The starting design is a nanobody modelled against the C-terminal domain of a Lentzea NO VEIN domain-containing protein, resting its three CDRs and part of its framework on a largely helical surface.

Target: MRGDEAIVVRMFVTWLKSEGWTIDALRDHWDVIASKNGETLYCEAKGETSEPGLDIHTAYGQIICRQGEVDEQTARYCLVIRDEPRSLRAALRAPARVRTLLRTSIYAVAHDGAVRIV

Starting nanobody: QVQLQESGGGLVQAGGSLRLSCAASGSISSFIMTGWYRQAPGKQRELLASIFINGVTLYADSVKDRFTISRDNAKNTVYLQINSLKPEDTAVYYCNSAKLIGKKGVEHYWGQGTQVTVSS

Modelled complex:
Amino acid sequence: MRGDEAIVVRMFVTWLKSEGWTIDALRDHWDVIASKNGETLYCEAKGETSEPGLDIHTAYGQIICRQGEVDEQTARYCLVIRDEPRSLRAALRAPARVRTLLRTSIYAVAHDGAVRIV
Amino acid sequence: QVQLQESGGGLVQAGGSLRLSCAASGSISSFIMTGWYRQAPGKQRELLASIFINGVTLYADSVKDRFTISRDNAKNTVYLQINSLKPEDTAVYYCNSAKLIGKKGVEHYWGQGTQVTVSS
């Protein structure tokens, strides 16, 4: 749906604040940047889509490419998606070992705004 | 404008193999990813494999262990080796490459497809 990415970003930001994160000014091309306790998260978000395989694998490509522009050794990355089966399946094609090597976590946002780490 | 052209499809007996090629009209070294897809009549297009700019590869569970994605930057070509073919692999196979445009834009390039037909 057009505009759903903006809704997902807004819900995720609300959740980050409730979990004690400070929302940082955007730099480079990330959708959300947040910091807490010396860690910085750099986030790419995707809203609901008719082609989750294409869109979510493109998001991994964006994360990988943009990591080269981040100088922090302690930087963490996140892929933020809707909490729905097709999006989860596409995101989880990256197995846990690969996600660990990329320093990238998956966060899922429900329609009511509930957020869970995948 | 980058153009992609698939080749290497055809008719093959079950258990056989093919190597599909996705040739680009320009350099592929700047693509953030290239993916191989297939679409059978009446079905949604299905992502099979991806190769990213840093060399990481990902596979759909349905083709893991049978399909291998690779690339040759000197030839501006991405390959899909498809082994142990089954009749259910019959489809048109497409490649898609993505390039960053500006700050947040992504441009996708699709090939026209190559038919793979697996007979029993």

All structures and outcomes here are computed, and none has been measured. Numbering is sequential along each chain, not by an antibody scheme.

The nanobody straddles the target helix running from G53 to E69. Its I32 in CDR1 covers target G61, Q62 and C65, while in CDR2, F52 lies across target H57, Y60, G61 and I64, and S50 hydrogen-bonds to H57. CDR3 reaches target L54, T58 and H29, and framework R45 pairs with target E51. Each variant changes the reference, the best design so far, which initially is this one.

F31I+I32P+T34M is predicted to impair binding. Binder positions 31 and 34 make no steady contact before or after, but P32 only grazes target G61 and C65, where isoleucine sat firmly. That loss is a plausible cause, though the changes are not separated.

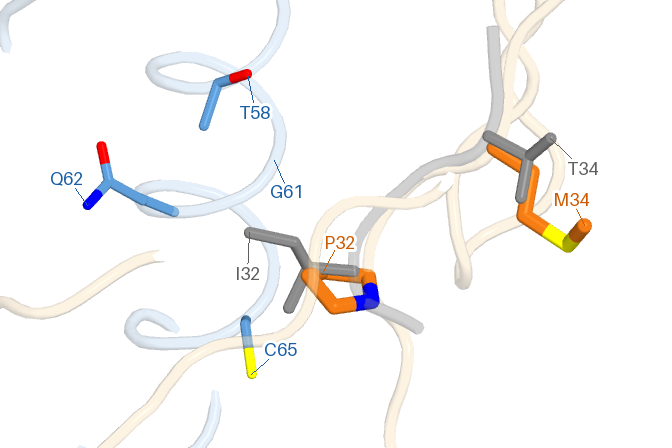
I32P and T34M near target T58, G61, Q62 and C65, with old side chains gray, new ones orange and target residues blue. Here and below, any dashes link polar atoms that lie close in one sampled model; the text counts only contacts that most of the models share.

H108Y is predicted to be neutral. The tyrosine keeps the histidine's contacts with target L54 and T58 and adds a hydrogen bond to T58, but binder V106 loses target Q62, perhaps offsetting the gain.

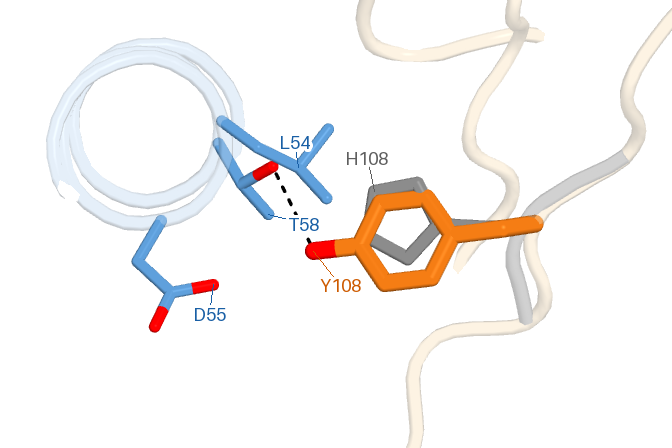
H108Y beside target L54, D55 and T58.

V106P leaves the score essentially unchanged. Proline, also compact and nonpolar, meets target T58 and Q62 as valine does, and a new contact between binder I53 and target C65 brings no evident benefit.

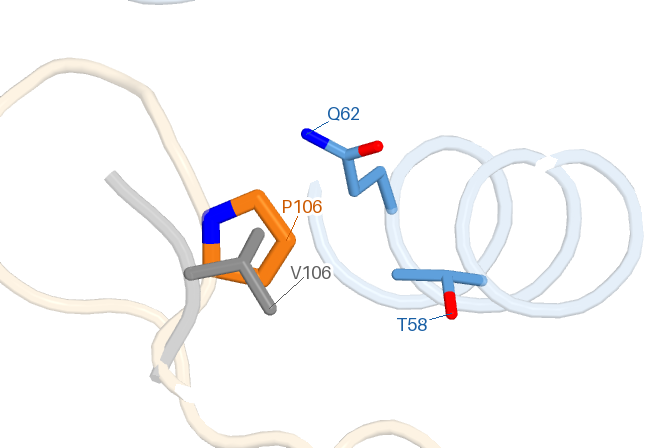
V106P with target T58 and Q62.

V56I is predicted to improve binding and becomes the reference. Valine in this CDR2 position only brushes target V98, whereas isoleucine settles against both V98 and L102. The extra carbon probably closes a gap over this hydrophobic patch.

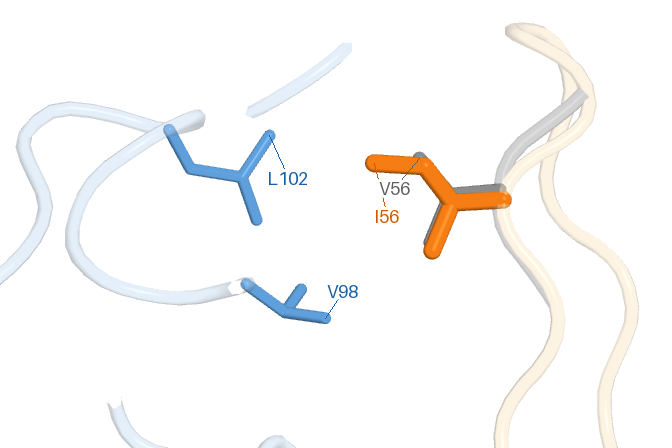
V56I facing target V98 and L102.

With I32H+L58I+A98F, the modelled interface deteriorates sharply. The more polar H32 gives up target G61, Q62 and C65, and binder I58 keeps target R93 and A94 but loses H57. F98 gains target T58 and G61 as binder M33 loses T58, so the new ring may displace useful packing. No single change can be blamed.

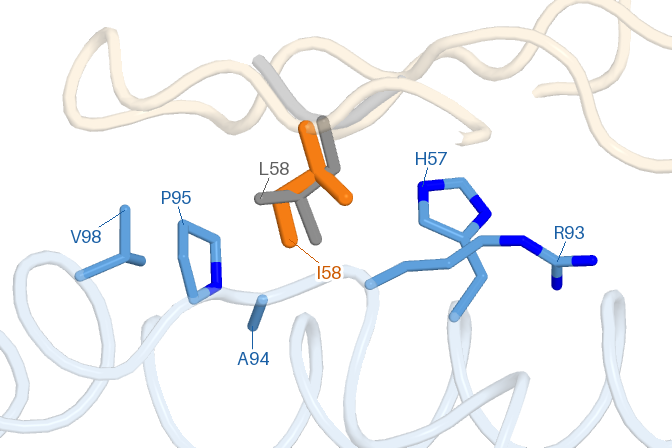
L58I among target H57, R93, A94, P95 and V98.

F52W+L100I+K104R is inferior by the score. W52 hydrogen-bonds to the backbone of target H57 and reaches L102, but no longer lies against H57 and G61. Binder I56 and L58 also lose target L102 and R93, respectively, suggesting that the larger ring crowds its neighbours. I100 retains target C65, and R104 forms a salt bridge with target D31 without rescuing the variant.

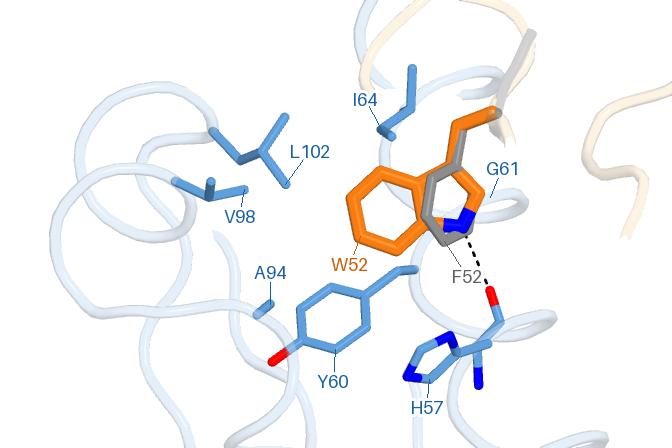
F52W with target H57, Y60, G61, I64, A94, V98 and L102.

H108N is predicted to be deleterious. Asparagine still touches target L54 but not T58, and binder W110 comes away from L54. A small amide seems to cover this surface less well than a ring.

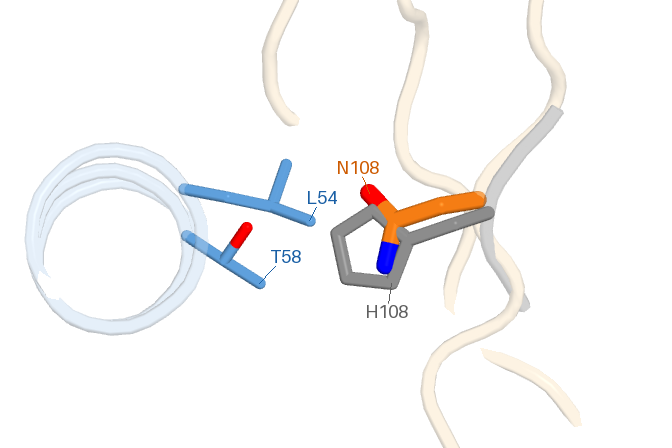
H108N next to target L54 and T58.

S50H is superior by the score and joins I56 in the reference. Histidine preserves the hydrogen bond to target H57 and also packs against it. This closer fit apparently outweighs the contacts that binder L47, L58 and W110 lose with target H57, R93 and L54, respectively.

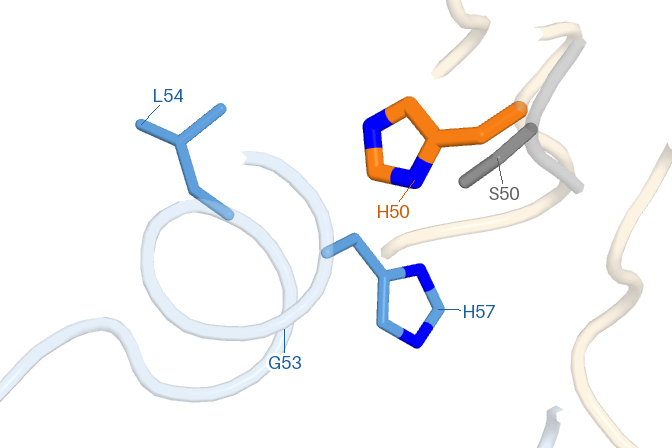
S50H near target G53, L54 and H57.

L58Y is predicted to impair binding severely. The tyrosine adds target R93 and P95 to the leucine's H57 and A94, yet binder F52 loses target H57, L47 loses G53, and K104 loses H29. The bulky ring probably gains its contacts by shifting the nanobody out of its seat.

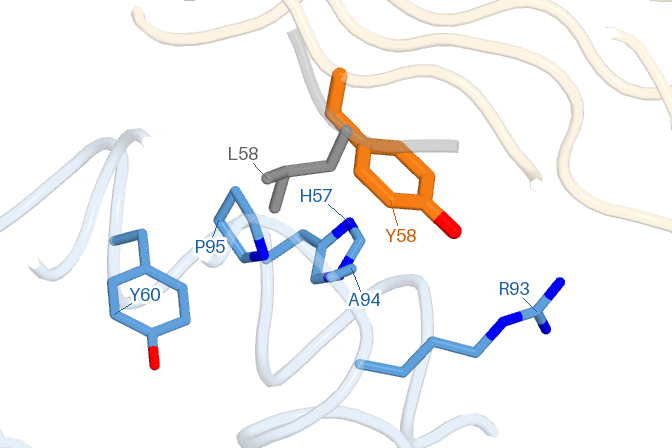
L58Y with target H57, Y60, R93, A94 and P95.

I32M makes no appreciable difference to the score. Methionine keeps target G61, Q62 and C65 and extends to T58, while binder K104 loses target H29 and its salt bridge to D31. The effects may cancel, and the reference keeps isoleucine.

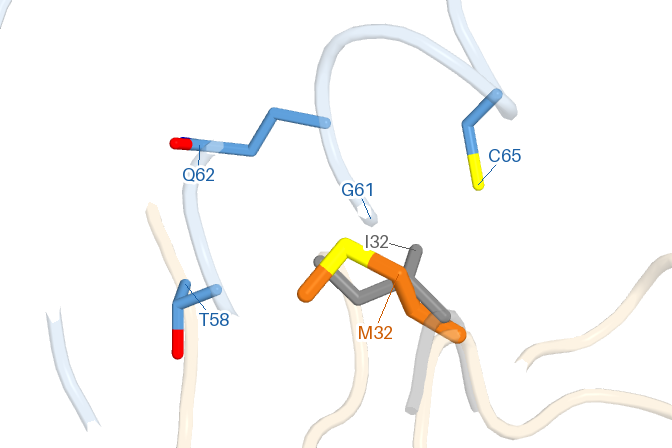
I32M along target T58, G61, Q62 and C65.

F52A+I53N+N54Q is far inferior by the score. Of the surface the phenylalanine covered, alanine only skims target I64. N53 lets go of target C65, Q54 retains I64, and binder M33 loses target H57 and T58. Removing the central ring is the likeliest cause, although it is not tested alone.

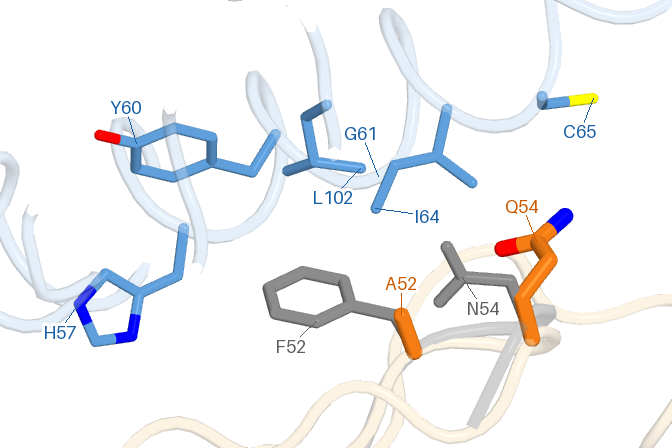
F52A and N54Q with target H57, Y60, G61, I64, C65 and L102.

With I32M+G105S+H108Y, the modelled interface improves, and all three changes enter the reference. M32 again extends to target T58, Y108 again hydrogen-bonds to it, and position 105 has no steady contact as glycine or serine. What is new is the arrangement of CDR3: binder K103 leaves target H29 for a salt bridge with E69, and K104 trades its bridge to target D31 for a backbone hydrogen bond with R66. I32M and H108Y were each neutral alone, the latter in an earlier background. Serine may reshape the loop, or the changes may cooperate.

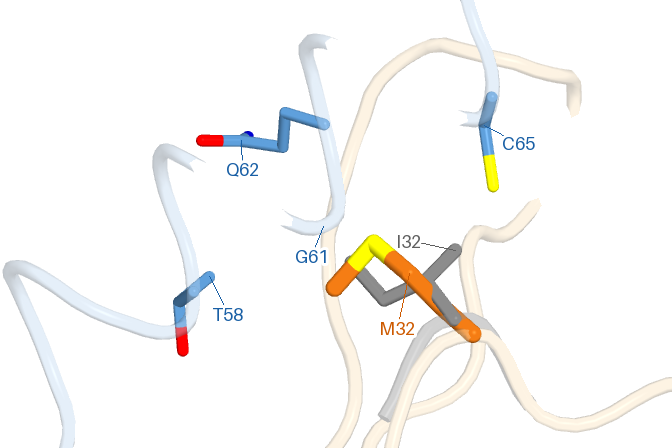
I32M, within the combined variant, against target T58, G61, Q62 and C65.

G102N is predicted to be neutral. Either residue at this CDR3 position has only a marginal contact with target H29, so there is probably little to gain or lose.

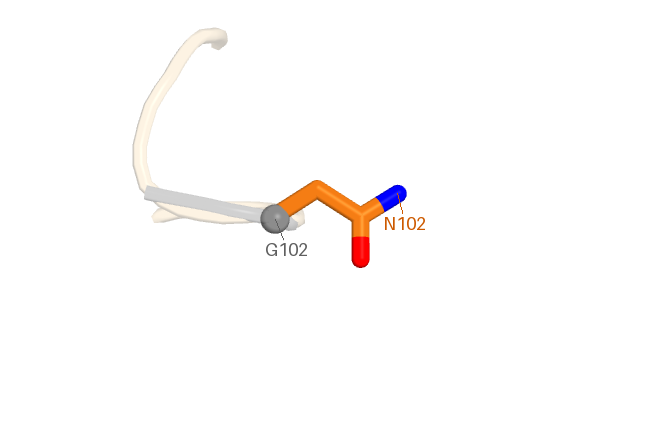
G102N, with no target residue close enough to be drawn.

M33F+H50S+L100M is predicted to be strongly deleterious. Locally little is lost: F33 adds target L54, M100 adds target Q62, and S50 still bonds to and touches target H57. Elsewhere, binder L58 loses H57 and K103 abandons target E69 for H29. The variant also undoes the favorable S50H, but the contacts do not clearly explain so large a drop.

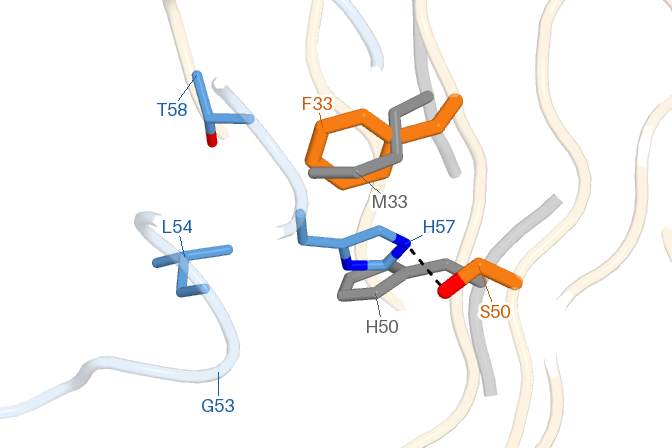
M33F and H50S near target G53, L54, H57 and T58.

Under M32V+I56V+L58Y, the modelled interface deteriorates greatly. The shorter V32 loses target T58 and Q62, V56 loses target L102, and Y58 gains target R93 and P95 but leaves A94. Binder K103 also parts from target E69, and L100 from C65. Despite some new contacts elsewhere, the result fits the earlier single changes at 56 and 58, leaving the share of M32V unknown.

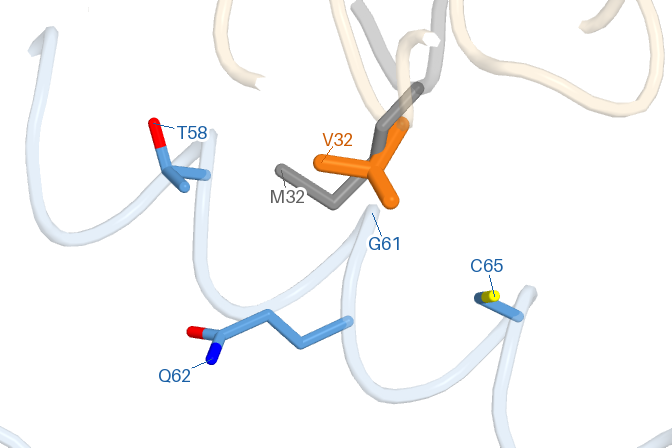
M32V beside target T58, G61, Q62 and C65.

Y108E is predicted to impair binding. Glutamate keeps target L54 but loses both packing and hydrogen bonding with T58, and it probably repels the nearby target D55. The CDR3 links to target E69 and R66 disappear too.

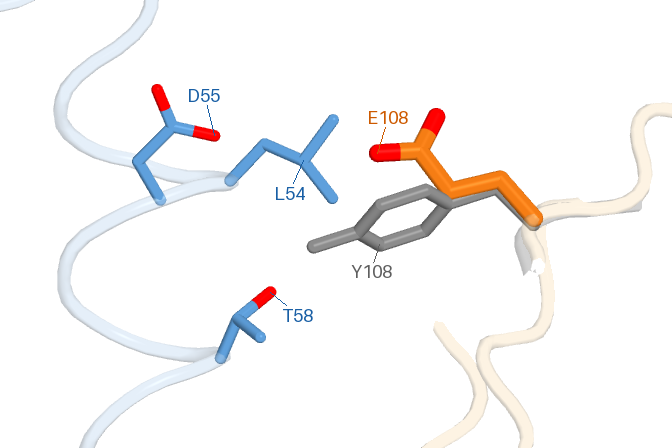
Y108E with target L54, D55 and T58.

The best design overall is therefore the reference carrying I32M+S50H+V56I+G105S+H108Y. It is far superior to the start by the score, and its interface is predicted with confidence.

Final nanobody: QVQLQESGGGLVQAGGSLRLSCAASGSISSFMMTGWYRQAPGKQRELLAHIFINGITLYADSVKDRFTISRDNAKNTVYLQINSLKPEDTAVYYCNSAKLIGKKSVEYYWGQGTQVTVSS

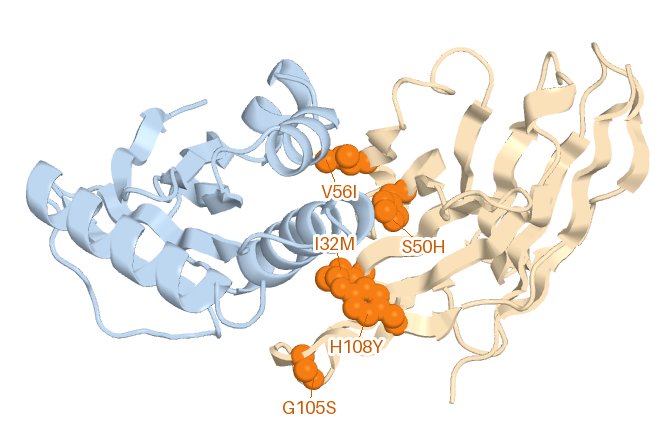
The final complex, with the target pale blue, the nanobody pale orange and the side chains that differ from the start as orange spheres.

For this target, the predictions favor close, mostly nonpolar coverage of the central helix. Binder F52 spans target H57 to I64, with isoleucine or methionine at 32 over G61, Q62 and C65, and methionine at 33 against H57 and T58. Histidine at 50 suits target H57, isoleucine at 56 reaches target V98 and L102, and leucine at 58 fits between target H57 and A94. Position 108 prefers a ring, histidine or tyrosine, over target L54 and T58. At the edges, the best model pairs binder R45 and K103 with target E51 and E69, while positions 102 and 106 tolerate the changes tried.

The predictions argue against tyrosine at 58 and against a small amide or an acid at 108. Less firmly, since these come only in combinations, they disfavor proline or histidine at 32 and alanine or tryptophan at 52. Extra contacts from a larger side chain appear worthwhile only when the core packing stays in place.